The starting design is a 64-residue minibinder that lays its first helix across strands of a WD40 repeat domain-containing protein from an unclassified Microcoleus. Nothing here is measured in a lab: structures and outcomes alike are computed predictions.

Target sequence: MRVWLLARSHKLSRFSSSDGTIKLWNLRSRECSQTIKGYANCLAFSRDGQTLAAGGWDRNIQLRQLSNPDSSITLAGHFNSINAIVFSPDGRTVVSASADGNLKFWNARTGEQIHTLGGHRAAVTCLTFSRDGETVITGSLDKTIKFWGIN

Starting binder sequence: SMVENAFRFADMLAKIQKGKNREESLRRVADARRRYEAGEDPEVILEELSDMVDEFEEILDAEQ

This is the structural model for those sequences.
Amino acid sequence: MRVWLLARSHKLSRFSSSDGTIKLWNLRSRECSQTIKGYANCLAFSRDGQTLAAGGWDRNIQLRQLSNPDSSITLAGHFNSINAIVFSPDGRTVVSASADGNLKFWNARTGEQIHTLGGHRAAVTCLTFSRDGETVITGSLDKTIKFWGIN
Amino acid sequence: SMVENAFRFADMLAKIQKGKNREESLRRVADARRRYEAGEDPEVILEELSDMVDEFEEILDAEQ
């Protein structure tokens, strides 16, 4: 089974996660360009395509530079599965949405947790930035959509 | 499930659109859900939802 979860900001790639590996596919060459150990429920690429964030049911996010994929930074702090990840438009911030009902903001370079936004009463299931990068938009199993002003 | 997550995301993006765009986008999501529930191949539905999400984000960009 191929998993085509949105690799945000990188439309020319797909990934699959069926055997304990995450396989990144270059759609133009039709070749698997990288294989990374682990499972993921969601992926995101930085806009420049050089950084990958992967997260899932183990409650952690792995940040990797694709030029050195054996090394990763672990973003730990969510209390439940990661359902969505995005990079800020400038690539400096990772935002994650979790089944624990929270959003977390992380420094994309250091992995340091910047802050947490609560307010959803159930799992946060989806997440995106507004086009100007000044608002994060979330959807939740609490049946609400929330707009979060940033900066 | 993956299909349900994709539906939730497409639905969210449709709901935050304005006016006639919102109505048309919600109709497209609802049609895909009806076909999914009627037994259409989940991978076909996922590809369609992925294309919808891309289109909905373009609509949102244009709406400022």

Along helix 1, the binder's Met2, Arg8, Phe9, Met12, Lys15 and Ile16 rest on the target. From helix 3, Glu57 forms a salt bridge with the target's own Arg8, and Asp61 lies against the target's Arg131.

## Leucine at 16

What does Ile16→Leu do to the starting design? The variant ranks far lower, so the start remains the running best. Ile16 sits on the target's Ile137, Ile145 and Phe147, while the leucine variant has no reliable pose. Both side chains are hydrophobic and equal in size, which suggests that this patch is sensitive to shape.

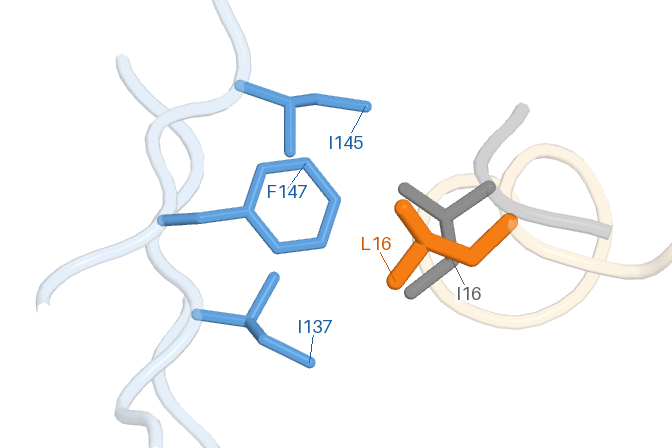
Ile16→Leu beside the target's Ile137, Ile145 and Phe147, with the old side chain gray, the new one orange and target residues blue. Only one of the repeated predictions is pictured each time, with dashes for its possible hydrogen bonds; the text counts only contacts that most of the models share.

## Serine at 8

How does the binder fare with Arg8→Ser? It ranks lower, and arginine stays. The long side chain lies against the target's Thr125 and Leu141; with serine, the binder cannot be placed with confidence. Serine may be too short to cover that surface.

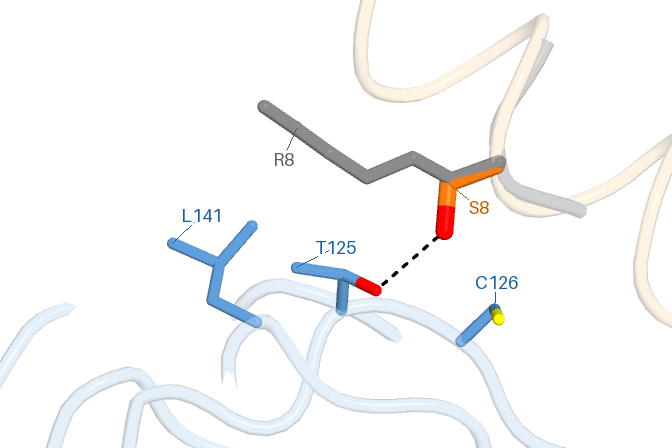
Arg8→Ser near the target's Thr125, Cys126 and Leu141.

## Methionine at 9, lysine at 13

What follows from Phe9→Met with Leu13→Lys? The pair ranks lower and is dropped. Phe9 contacts the target's Leu6, Arg8, Cys126 and Thr128, and Leu13 grazes Thr128. The variant's pose is uncertain, and neither replacement can be singled out as the cause.

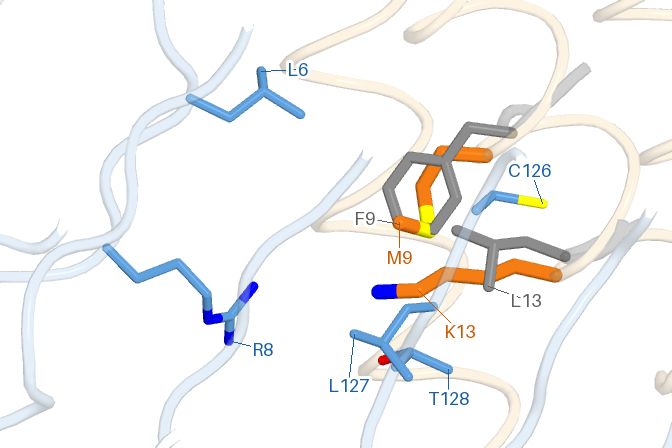
Phe9→Met and Leu13→Lys with the target's Leu6, Arg8 and Cys126 to Thr128.

## Lysine at 2

What about Met2→Lys, at the start of helix 1? This variant ranks far lower and is set aside. Met2 nestles against the target's Val3 and Leu5, and no dependable pose remains with lysine. A charged tip probably suits these hydrophobic neighbors poorly.

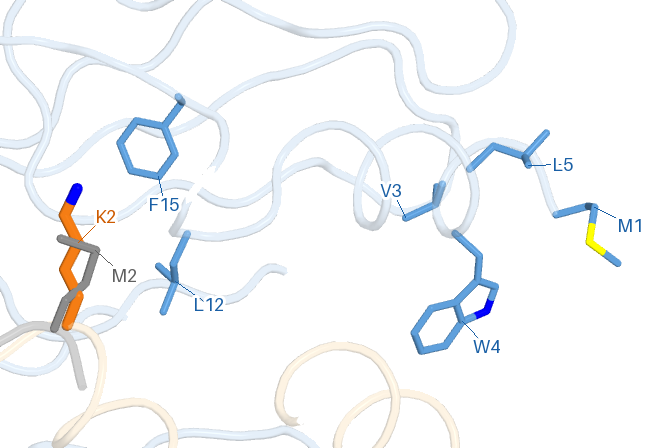
Met2→Lys near target residues including Val3 and Leu5.

## Aspartate at 50

Does Ser50→Asp in helix 3 make a difference? It ranks higher and becomes the running best. Ser50 has no lasting target contact, whereas Asp50 touches the target's Leu6 and forms a salt bridge with its Arg14. The binder's Asp54 also pairs with the target's Lys11. Matching an acidic helix face to basic target residues plausibly explains the gain.

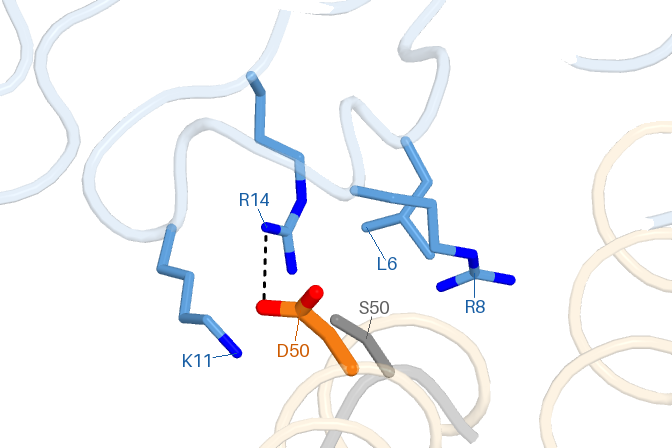
Ser50→Asp with the target's Leu6, Arg8, Lys11 and Arg14.

## Glutamate at 31

And Asp31→Glu in helix 2? The variant ranks about level with the running best, so it is not kept. Neither side chain holds a contact with the target, and the charge is unchanged.

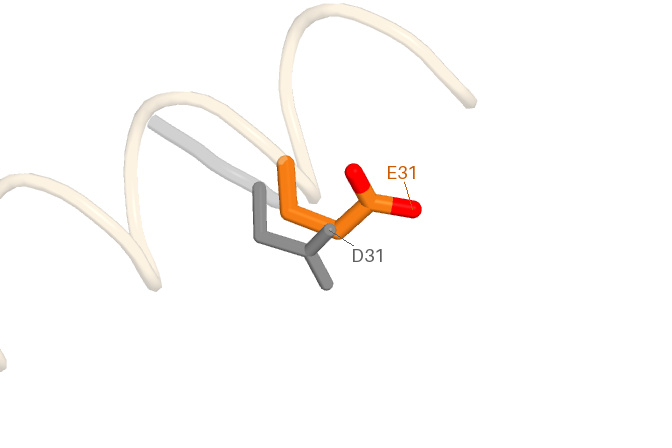
Asp31→Glu, with no target residue near enough to draw.

## Glutamine at 5, serine at 15

Where do Asn5→Gln and Lys15→Ser leave the design? It ranks lower, and both are discarded. Asn5 has no regular partner, and Gln5 only brushes the target's Asn83. Lys15 rests on the target's Ile145, which Ser15 scarcely reaches. That lost packing may outweigh a new salt bridge from the binder's Asp54 to the target's Arg8, though the replacements are not tested apart.

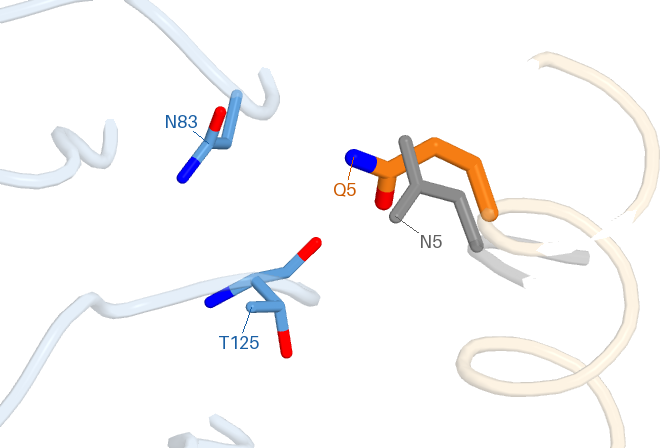
Asn5→Gln near the target's Asn83 and Thr125.

## Lysine at 9

What happens with Phe9→Lys? The ranking hardly moves, and the running best stands. Phenylalanine touches the target's Arg8, Cys126 and Thr128; lysine keeps only Cys126. The binder shifts, and its Glu57 gains a hydrogen bond to Thr128, while Asp50 loses the target's Leu6 and Asp54 loses its Lys11. Gains and losses may cancel.

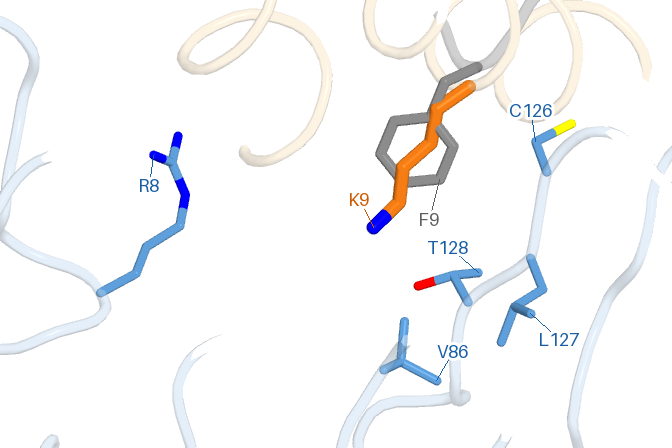
Phe9→Lys with the target's Arg8, Val86 and Cys126 to Thr128.

## Histidine at 8

How does Arg8→His compare? It comes out about even and is not adopted. Histidine keeps the target's Thr125 but gives up Leu141. Elsewhere, the binder's Asn5 gains a hydrogen bond to the target's Asn83, and Ile16 loses touch with its Phe147. A ring seems able to stand in for arginine where little serine cannot.

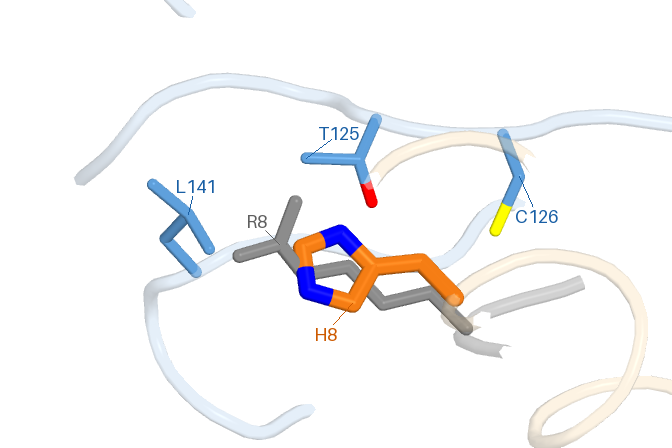
Arg8→His beside the target's Thr125, Cys126 and Leu141.

## Glutamine at 9, glutamate at 61

What comes of Phe9→Gln with Asp61→Glu? The variant ranks lower and is left behind. Gln9 keeps the target's Cys126 and hydrogen-bonds to its Leu127 backbone, but loses its Arg8 and Thr128. Glu61 retains the salt bridge to the target's Arg131 and adds one to Arg47, while the binder's Asp54 loses the target's Lys11. With such mixed changes, the contacts do not settle the cause.

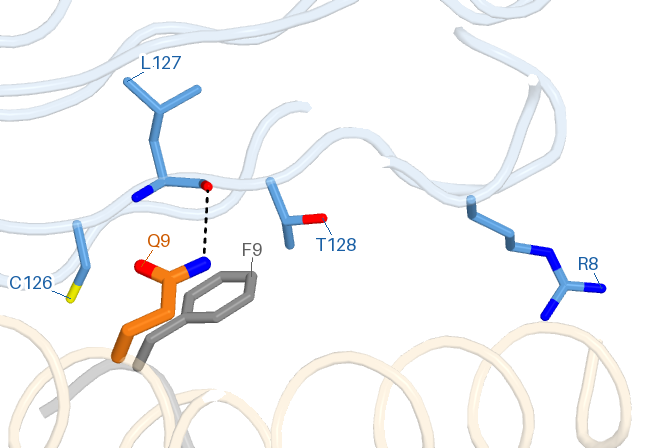
Phe9→Gln near the target's Arg8 and Cys126 to Thr128.

## Histidine at 8, lysine at 9

What if Arg8→His and Phe9→Lys come together? The pair ranks higher, and both join Asp50 in the running best. His8 keeps the target's Thr125 without Leu141. Lys9 keeps Cys126, drops phenylalanine's other contacts and hydrogen-bonds to the target's Leu127 backbone. As the binder shifts, its Asn5 meets the target's Asn83, while Met2, Asp50 and Asp54 lose the target's Leu5, Leu6 and Lys11, respectively. Neither replacement helps alone, so they probably support the new pose jointly.

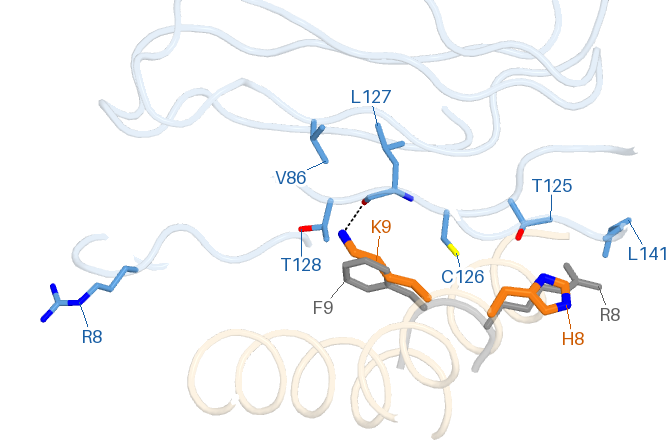
Phe9→Lys and Arg8→His with target residues including Thr125 to Thr128 and Leu141.

## Threonine at 57

What is the effect of Glu57→Thr in helix 3? The variant ranks far lower, so glutamate remains. Glu57 now hydrogen-bonds to the target's Thr128, and the threonine variant has no trustworthy pose. Threonine is shorter, uncharged and less suited to helices, any of which could matter.

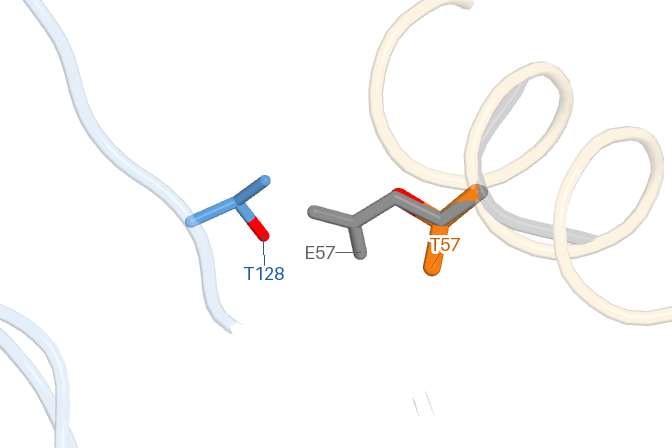
Glu57→Thr near the target's Thr128, with the variant laid onto the earlier design's pose.

## Lysine at 12, histidine at 16

How do Met12→Lys and Ile16→His fare? Together they rank far lower, and neither is kept. Met12 touches the target's Cys126, Leu127, Ile137, Thr138 and Ile145, with Ile16 alongside on the hydrophobic patch. The variant cannot be placed reliably. Burying polar groups here is likely costly, though each one's share is unknown.

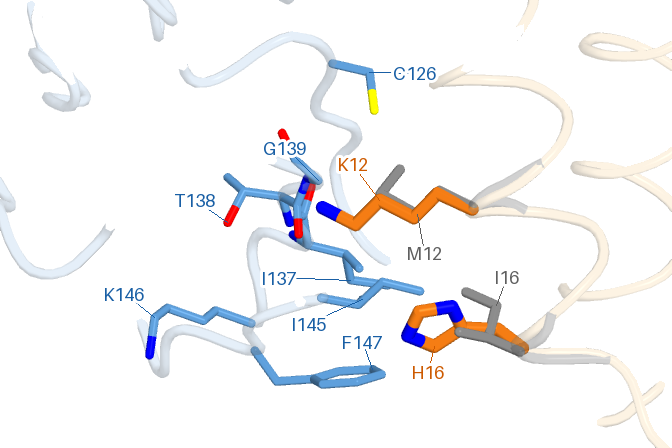
Met12→Lys and Ile16→His near target residues including Ile137, Ile145 and Phe147, with the variant laid onto the earlier design's pose.

## Leucine at 2, glycine at 8

What do Met2→Leu and His8→Gly bring? A far lower ranking leaves the running best unchanged. Met2 contacts the target's Val3 and Asn41, but Leu2 only skims Asn41. His8 rests on the target's Thr125, while Gly8 just brushes Cys126, and the binder's Asn5 loses the target's Asn83. Thinner packing at either position could be responsible, as could glycine's tendency to loosen helices.

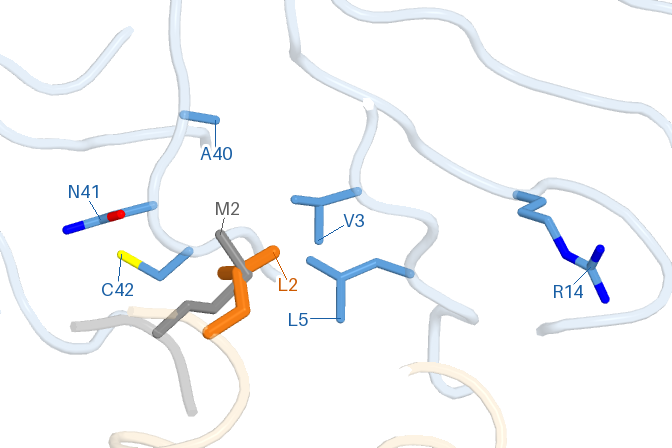
Met2→Leu near target residues including Val3, Leu5 and Asn41.

## Tyrosine at 13, arginine at 15

What about Leu13→Tyr with Lys15→Arg? This variant ranks far lower and goes no further. Leu13 lightly touches the target's Thr128 and Lys15 lies on its Ile145, but the variant has no convincing pose. Either larger side chain might crowd the interface.

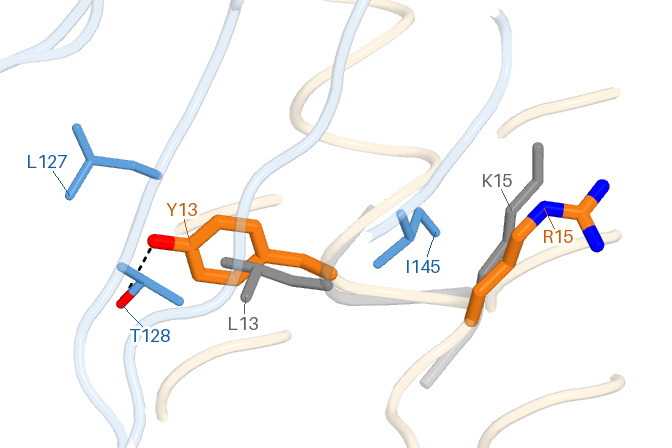
Leu13→Tyr and Lys15→Arg with the target's Leu127, Thr128 and Ile145.

## Glutamate at 9, lysine at 57

What does swapping charges through Lys9→Glu and Glu57→Lys do? It ranks far lower, and the swap is dropped. The pose shifts, and Glu9 hydrogen-bonds to the target's Thr128 instead of holding Cys126 and the Leu127 backbone. Lys57 keeps a bond to Thr128 and adds contacts with the target's Arg131 and Phe129 backbone. A backbone carbonyl can accept a hydrogen bond from lysine but not from charged glutamate, and Lys57 brings positive charge near Arg131; either could contribute.

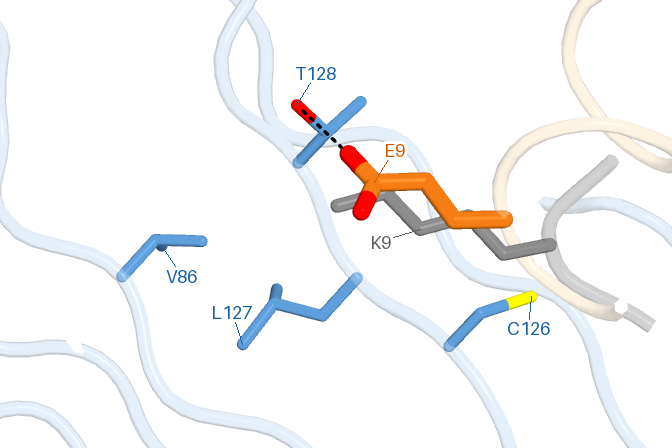
Lys9→Glu beside the target's Val86 and Cys126 to Thr128.

## Isoleucine at 42

Does Pro42→Ile in helix 3 change anything? It ranks higher and is carried forward. Neither residue has a lasting target contact. Even so, the binder's Asn5 now reaches the target's Thr125, His8 trades packing on Thr125 for Cys126 and Gly139, and Met12 loses the target's Leu127. The effect is presumably indirect, perhaps through how the helices sit together.

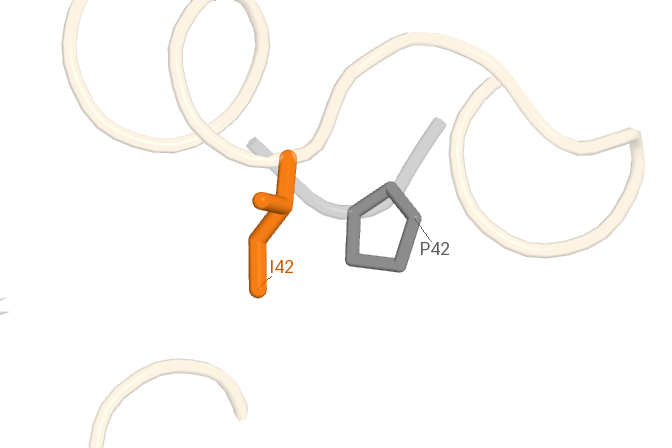
Pro42→Ile, with no target residue close enough to show.

## The resulting design

The overall best carries Arg8→His, Phe9→Lys, Pro42→Ile and Ser50→Asp. It ranks far higher than the start, and its interface is predicted with confidence.

Final binder sequence: SMVENAFHKADMLAKIQKGKNREESLRRVADARRRYEAGEDIEVILEELDDMVDEFEEILDAEQ

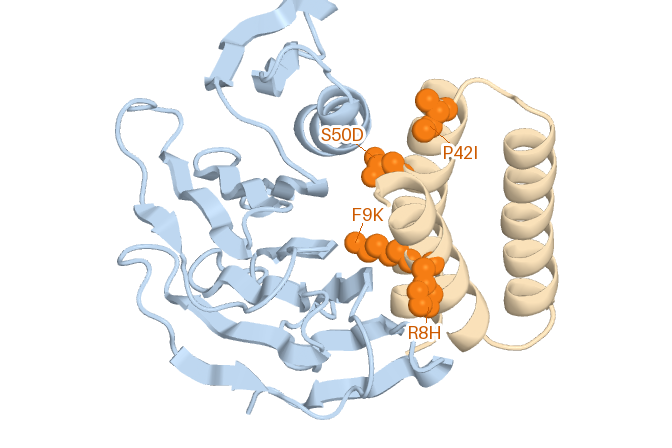
The final complex, with the target pale blue, the binder pale orange and side chains that differ from the start as orange spheres.

## What this target wants

The predictions favor a hydrophobic center on helix 1, with Met12 and specifically isoleucine at 16 covering the target's Ile137, Ile145 and Phe147. Beside it they favor a polar row: Asn5 hydrogen-bonded to the target's Asn83, His8 to its Thr125, and Lys9 to its Leu127 backbone. His8 and Lys9 help only as a pair.

On helix 3 they favor acidic residues, with Asp54 at the target's Arg8, Glu57 at its Thr128 and Asp61 at its Arg131. Asp50 and Ile42 each raise the ranking, although neither holds a final contact, and Met2 is best left alone.

The predictions disfavor lysine at 2, tiny side chains at 8, leucine at 16 and threonine at 57. Judging from paired replacements, they also disfavor polar groups at 12 and 16, extra bulk at 13 and 15, and reversed charges at 9 and 57.